Q: The target is a CFEM domain-containing protein from Hypocreomycetidae, with this sequence: MHLTAAIVAFCAIAVSAQDLGGLPECAKPCFIDNFPKSGCSNPNDYSCLCQSKNYIEAVTGCVVQKCQGTDLLDARQWAAEKCKAAGHPI

The starting nanobody, numbered sequentially like the target, is: QVQLVESGGGLVQAGGSLRLSCAASGFTISGGLSAWYRQAPGKEREWVAAIIGAGGRTKYADSVKGRFTISRDNAKNTVYLQMNSLKPEDTAVYYCYVQKADRYWGQGTQVTVSA

Backbone model:
């Protein structure tokens, strides 16, 4: 008698690719990995993301750790432009 | 009007210290990125230090680590650069930079370090 294999279904949440074009490579994991802290449903909803203090702070701390020199400044500028376009300047 | 005004530059002997200030008016600096850049004669402007976000996390160029400290006083709407153990190579015009929704530059303050 074979033991019935327990199927551990990882529901891979099919998250739409976050559009991070123009963001320095060092910063991309910071935006992606911290998305669960945002409280937002859509990773490209910058109206929601730019109002999440938890997301902004988590991404900021991550970018400071992972990015050097002008990449840090460019990443912050990228986020500032996205949030300004969404009507929620940071 | 929106304005960044640097002060605290001057002439100092090698090994000395200076404290630069950058006072912002017309907008608040809290939550954004504040930084110092410098430009020596005949060279490109280079980043020196940054303080980022509401938590005030800091980052430094390798050439100034351990000697320079960036800080921010949100109540005074002012960014500081404490420069210790100054070297002639630190001679430059120092520019304040603040990035919020928009980007703002100060006019610069001269720092001259004599041997």
């Amino acid at each position: 008698m074979h033991l019935t294999a327990a199927i551990v279904a990882f529901c891979a949440i099919a998250v739409s690719a976050q559009d991070l074009g123009g963001l320095p490579e060092c910063a991309k994991p910071c935006f992606i990995d911290n998305f669960p802290k945002s409280g937002c449903s859509n990773p490209n909803d910058y109206s929601c993301l730019c109002q999440s203090k938890n997301y902004i702070e988590a991404v900021t701390g991550c970018v400071v750790q992972k990015c050097q020199g002008t990449d840090l400044l460019d990443a912050r500028q990228w986020a500032a432009e996205k949030c300004k376009a969404a009507g929620h300047p940071i | 009007q929106v304005q960044l005004v640097e002060s605290g530059g001057g002439l100092v002997q090698a090994g000395g210290s200076l404290r630069l200030s950058c006072a912002a008016s017309g907008f608040t600096i809290s939550g954004g990125l504040s930084a110092w850049y410098r430009q020596a004669p005949g060279k490109e402007r280079e980043w020196v230090a940054a303080i980022i976000g509401a938590g005030g996390r800091t980052k430094y160029a390798d050439s100034v680590k351990g000697r320079f400290t960036i800080s921010r006083d949100n109540a005074k709407n002012t960014v500081y650069l404490q420069m210790n153990s100054l070297k002639p190579e630190d001679t430059a015009v120092y520019y304040c930079y603040v990035q919020k929704a928009d980007r703002y530059w100060g006019q610069g303050t001269q720092v001259t370090v004599s041997a």

A: All structures and effects on binding here come from a prediction model, not from measurement.

Q: Is Ser30Asp/Gln99Asn/Ala101Gly predicted to hurt or help the nanobody's binding?

A: Hurt, badly. In the starting design, our first reference, CDR3's Gln99 hydrogen-bonds to target Gln77 and the backbone of target Leu73 and Gln77, while binder Ser30 and Ala101 make little or no contact. The shorter asparagine may not reach those partners, but the candidate has no reliable pose to check.

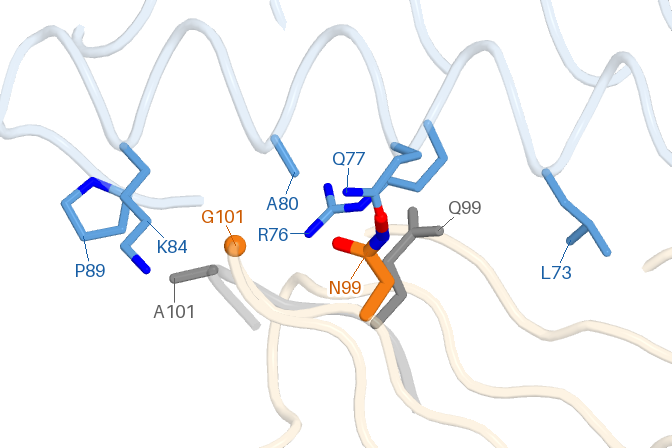
Gln99Asn and Ala101Gly near target Leu73, Gln77 and Lys84, with old side chains gray, new ones orange and target residues blue. The close-ups each come from a single predicted structure, whose polar contacts are dashed; the text follows the consensus of the predictions, so the two can differ.

Q: What would you expect Leu33Ile/Gln99Asn/Lys100Gly to do to binding strength?

A: Probably weaken it greatly, again with no dependable pose. CDR1's Leu33 rests against target Leu73 and Arg76 in the reference, where binder Lys100 only grazes the target. The recurring Gln99Asn is a suspect, though never isolated.

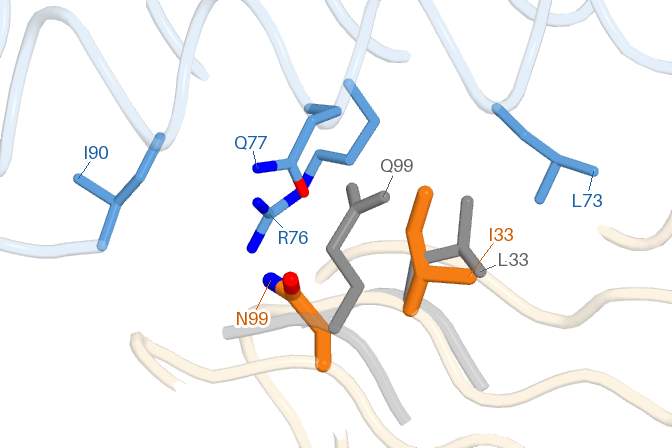
Gln99Asn and Leu33Ile, overlaid on the reference pose, near target Leu73, Arg76 and Gln77.

Q: Is predicted binding worse or better with Ile52Val/Lys59Gln/Lys100Arg?

A: Better, and this becomes the reference. In CDR2, Lys59 bonded to target Val64's backbone; Gln59 also reaches the backbone of target Cys67 and Gly69, plausibly because an amide both donates and accepts hydrogen bonds. Binder Arg100 bonds to target Ile90's backbone despite the like charge of target Arg76 nearby, and binder Val52 loses touch with target Leu72. The credit cannot be divided.

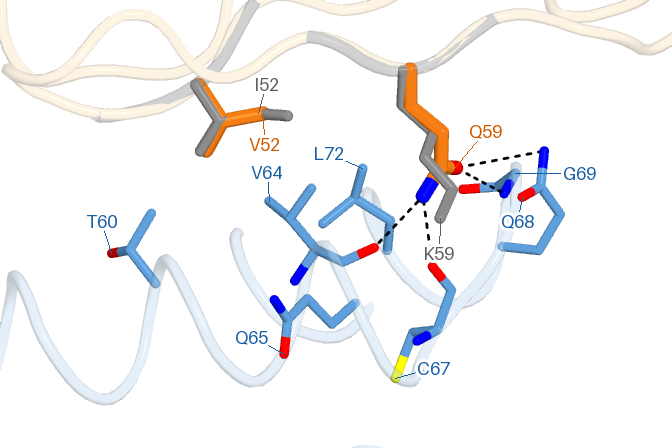
Lys59Gln and Ile52Val beside target Thr60, Val64, Cys67, Gly69 and Leu72.

Q: Does binding get worse or better with Val52Leu/Ala54Ser/Arg103Lys?

A: Worse, the model predicts. Binder Leu52 trades target Val64 for Leu72 and Arg76, while the other two positions keep their contacts. Binder Arg100 loses its bond to target Ile90, so the bulkier leucine may shift the fit.

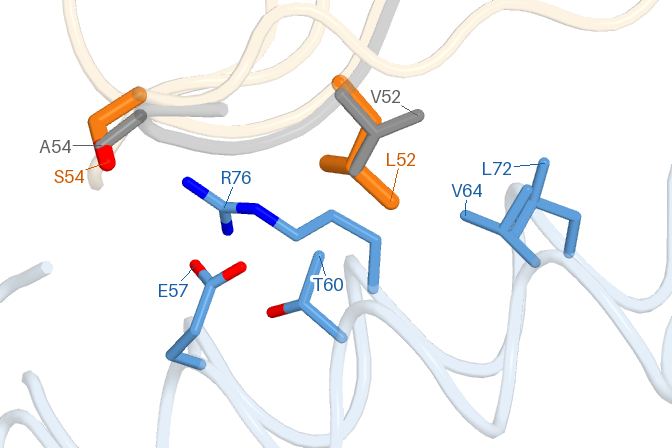
Val52Leu and Ala54Ser near target Glu57, Thr60, Val64 and Arg76.

Q: Should Gly32Lys/Val52Ala/Arg103Leu hurt or help?

A: It is predicted to hurt severely, leaving the pose uncertain. Lysine would put a positive charge near target Arg76, and alanine could thin the contact with target Thr60 and Val64. Binder Arg103 had leaned on target Gln77.

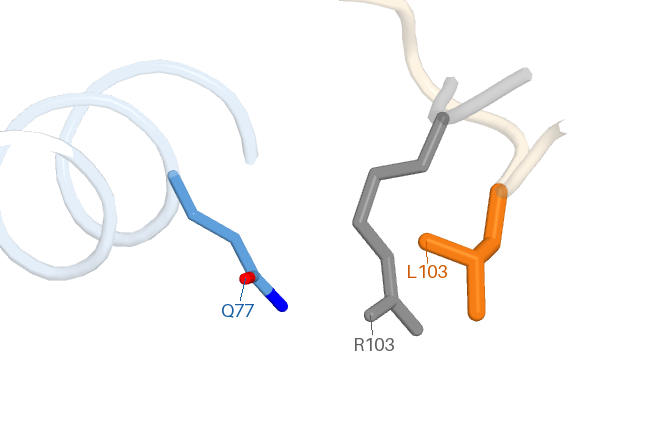
Arg103Leu, overlaid on the reference pose, beside target Gln77.

Q: What do you expect from Gly31Asn/Gly55Lys/Arg57Tyr?

A: Probably stronger binding, so all three carry forward. Binder Arg57 lay against target Gly61 and Val64; Tyr57 also covers Thr60 and hydrogen-bonds to Glu57 on that helix. Binder Lys55 now meets the same glutamate, while Asn31 only brushes the target. A ring against the helix and a positive charge near the acid could both contribute.

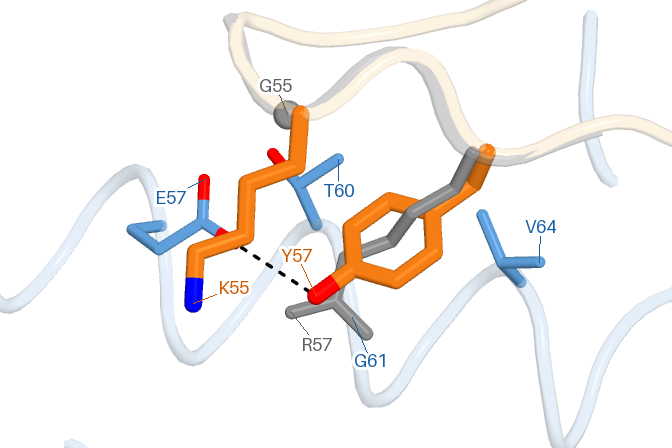
Arg57Tyr and Gly55Lys beside target Glu57, Thr60, Gly61 and Val64.

Q: Is modelled binding worse or better with Gly32Asp/Leu33Val/Ala50Pro?

A: Much worse. Binder Val33 keeps leucine's partners and Pro50 settles against target Leu73, but Asp32 finds no steady partner. CDR3 loses its bonds to the backbone of target Gln77 and Ile90, suggesting that the disturbance spreads between loops.

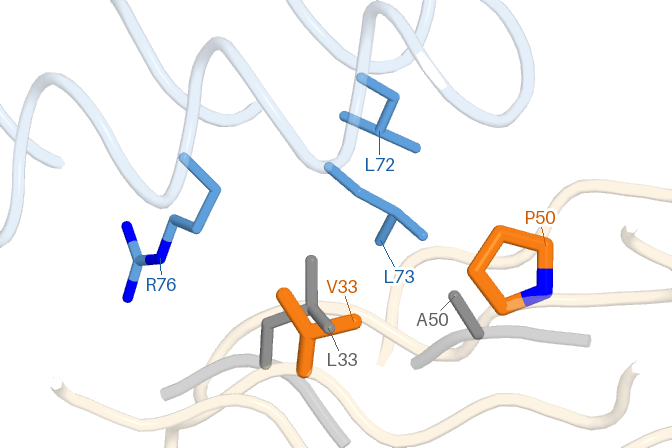
Leu33Val and Ala50Pro near target Leu72, Leu73 and Arg76.

Q: Which way does binding go with Ala54Val?

A: Most likely neither way, so the reference stands. Alanine only skims target Glu57, and valine makes no lasting contact.

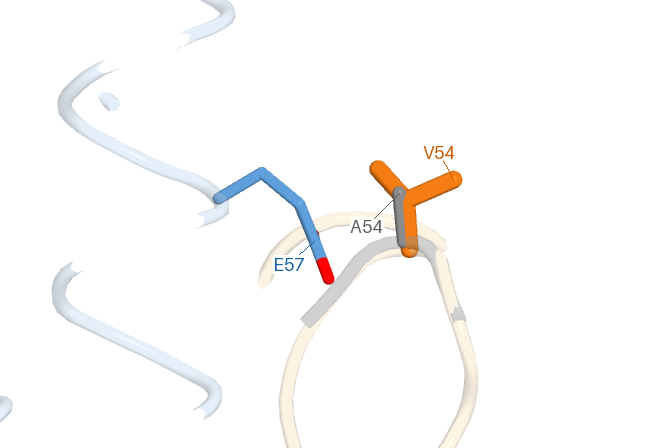
Ala54Val near target Glu57.

Q: Does Arg103Leu alone hurt or help?

A: Neither, by prediction. Leucine lies against target Gln77 as arginine does, so the charge seems dispensable here. That points toward Gly32Lys or Val52Ala in the earlier triple change.

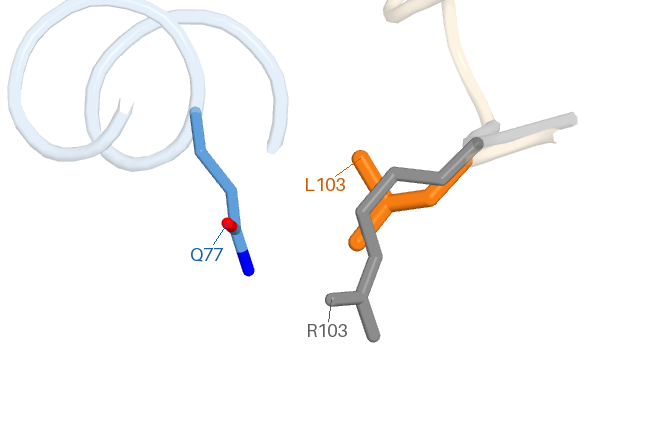
Arg103Leu beside target Gln77.

Q: What would Tyr97Asp do to binding strength?

A: Probably weaken it. In CDR3, tyrosine sits against target Leu73, which aspartate scarcely reaches, and binder Gln99 stops nestling against target Arg76 and Gln77. A short, charged side chain may be a poor neighbor for that leucine.

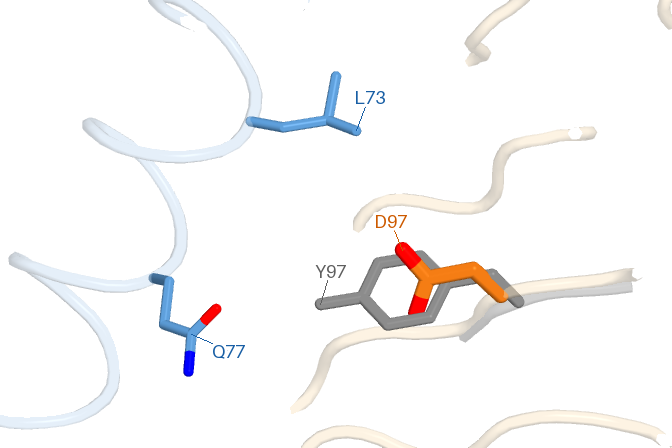
Tyr97Asp near target Leu73 and Gln77.

Q: Is predicted binding worse or better with Gly32Ala/Gln59Lys/Arg103Glu?

A: Far worse. Binder Lys59 lacks glutamine's bonds to target Gln68 and Gly69, and Glu103 pulls away from target Gln77. Binder Ala32 gains nothing, and CDR3 loses bonds to the backbone of target Leu73 and Ile90. Any of the three could be responsible.

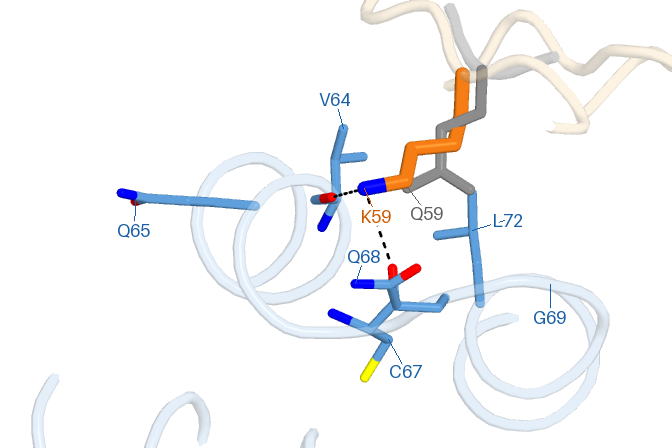
Gln59Lys beside target Val64, Cys67, Gln68 and Gly69.

Q: Does binding get worse or better with Arg103Ile?

A: Most likely neither. Isoleucine keeps the contact with target Gln77, as leucine does, and the reference retains arginine.

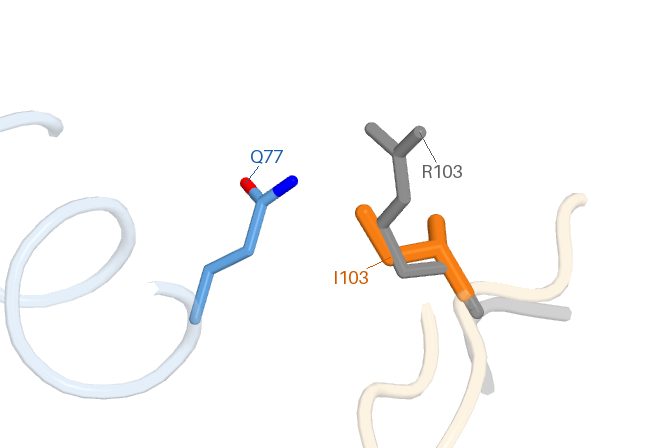
Arg103Ile beside target Gln77.

Q: Is Gln59Phe expected to hurt or help?

A: Hurt, heavily, and no trustworthy pose emerges. Phenylalanine's ring cannot replace glutamine's hydrogen bonds to target Val64, Cys67, Gln68 and Gly69, and its bulk may crowd that loop.

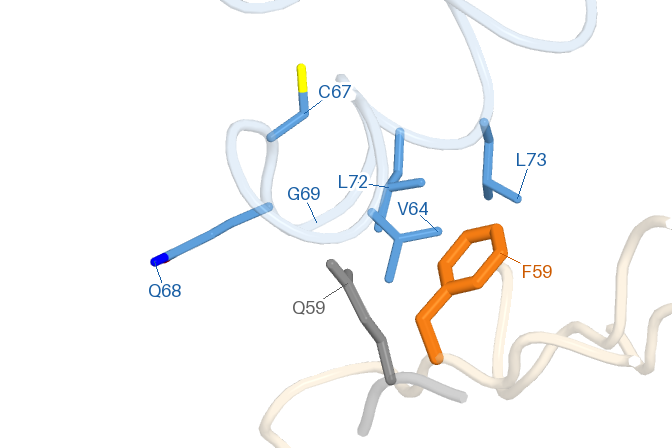
Gln59Phe near target Val64, Cys67, Gln68 and Gly69.

Q: What do you expect Gly32Pro/Arg100Leu/Arg103Phe to do to binding?

A: Probably weaken it sharply. Binder Leu100 cannot make arginine's bond to target Ile90, although Phe103 touches target Glu81 as well as Gln77. Proline adds no contact and may strain CDR1.

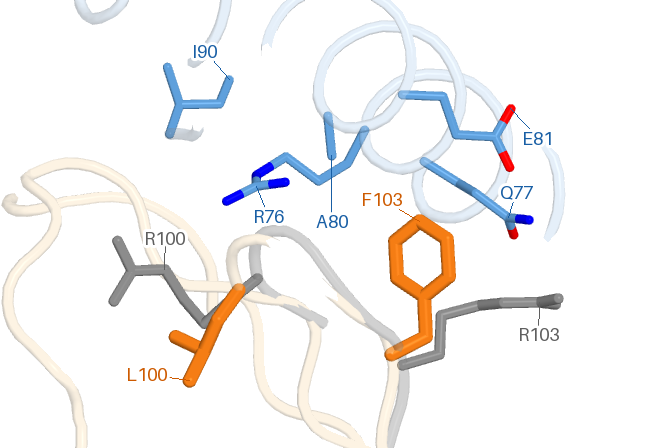
Arg100Leu and Arg103Phe near target Arg76, Gln77, Glu81 and Ile90.

Q: Is computed binding worse or better with Gly32Arg/Lys55Arg/Arg103Phe?

A: Much worse. Binder Arg55 loses lysine's contact with target Glu57, and Gln99 loses its bonds to the target backbone, though Phe103 still meets target Gln77. Binder Arg32 just grazes target Ile90. Every replacement of binder Gly32 so far accompanies a large predicted loss, hinting that CDR1 needs glycine's flexibility or small size.

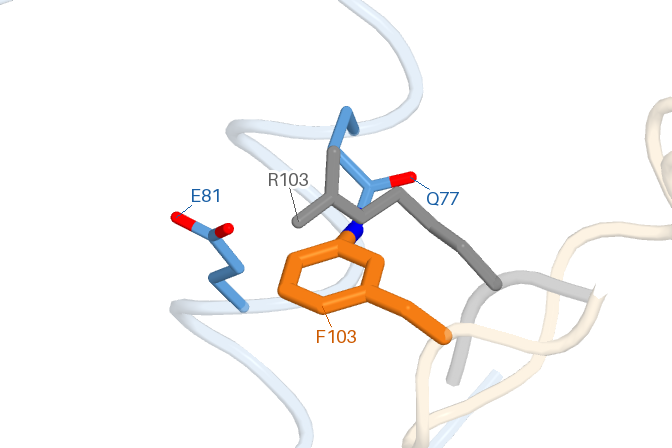
Arg103Phe near target Gln77 and Glu81.

Q: Which way does binding go with Tyr97Gln?

A: Better, most likely, making this the reference. Glutamine largely gives up tyrosine's contact with target Leu73, and binder Gln99 loosens from target Arg76 and Gln77. However, binder Asn31's backbone now bonds to target Arg76, Val52 meets that arginine, and framework Trp47 reaches target Gln68. Since aspartate also vacates the spot yet fares worse, glutamine's neutrality or length may allow this resettling.

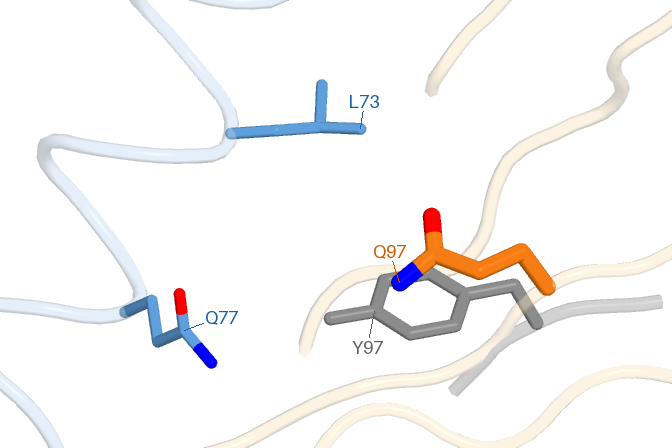
Tyr97Gln near target Leu73 and Gln77.

Q: Does Arg100Ile hurt or help?

A: It is predicted to hurt greatly. Isoleucine removes the like charge near target Arg76 but also the hydrogen bond and close contact with target Ile90, and binder Tyr57 loses its bond to target Glu57. Arginine's reach apparently outweighs any repulsion.

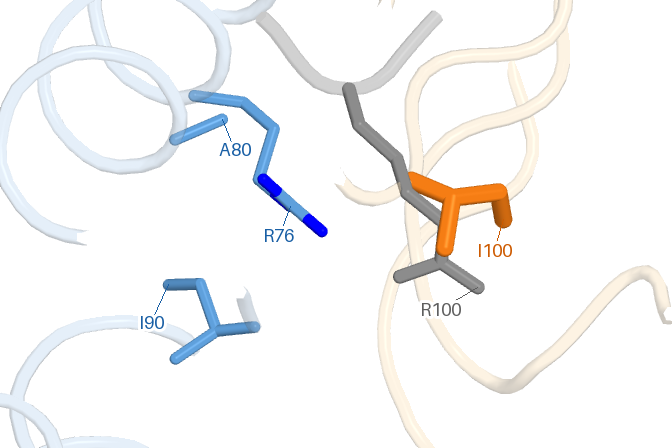
Arg100Ile near target Arg76, Ala80 and Ile90.

Q: What would Ala35Glu/Tyr57Phe/Arg103Gly do to binding strength?

A: Probably weaken it drastically, with no credible pose. Glutamate brings charge near target Leu73, and phenylalanine lacks the hydroxyl that bonds to target Glu57. Glycine removes an arginine that, in this reference, forms a salt bridge with target Asp74. The causes cannot be separated.

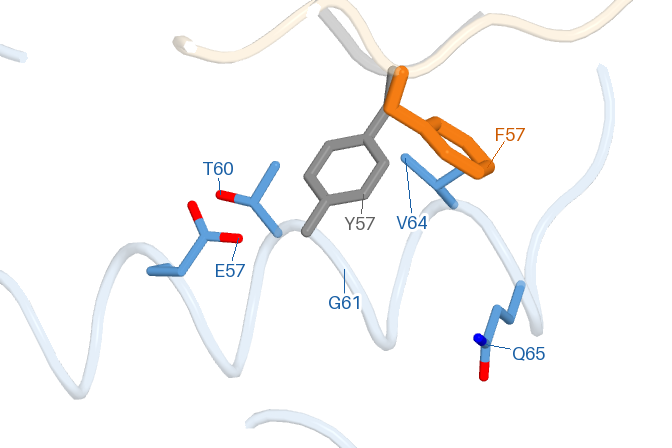
Tyr57Phe, overlaid on the reference pose, near target Glu57, Thr60, Gly61 and Val64.

Q: Which design comes out best overall?

A: The one carrying Gly31Asn/Ile52Val/Gly55Lys/Arg57Tyr/Lys59Gln/Tyr97Gln/Lys100Arg, predicted to bind far better than the start and with a confidently modelled interface: QVQLVESGGGLVQAGGSLRLSCAASGFTISNGLSAWYRQAPGKEREWVAAIVGAKGYTQYADSVKGRFTISRDNAKNTVYLQMNSLKPEDTAVYYCQVQRADRYWGQGTQVTVSA

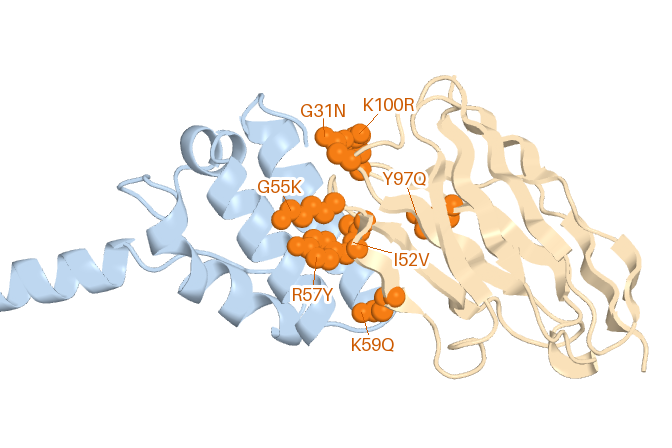
The final complex, with the target pale blue, the binder pale orange and side chains that differ from the start as orange spheres.

Q: What does this target want from a binder?

A: The predictions favor hydrophobic cover for target Leu73, from binder Leu33, Tyr37 and Trp47, surrounded by long polar side chains. The clearest cases are binder Gln59, bonding to the target backbone at Val64, Cys67 and Gly69, and binder Arg100, reaching target Ile90. Neutral glutamine is preferred to tyrosine or aspartate at binder position 97.

With less certainty, they favor binder Tyr57 and Lys55 at target Glu57, a compact Val52 against target Thr60, and Gln99 bonding to target Leu73's backbone. Binder Asp102, never varied, pairs with target Lys84. Binder position 54 tolerates valine, and 103 accepted leucine or isoleucine before its salt bridge appeared.

They argue against phenylalanine at binder position 59, aliphatic residues at 100 and aspartate at 97. Replacing binder Gly32 or shortening Gln99 also looks risky, though both appear only alongside other changes.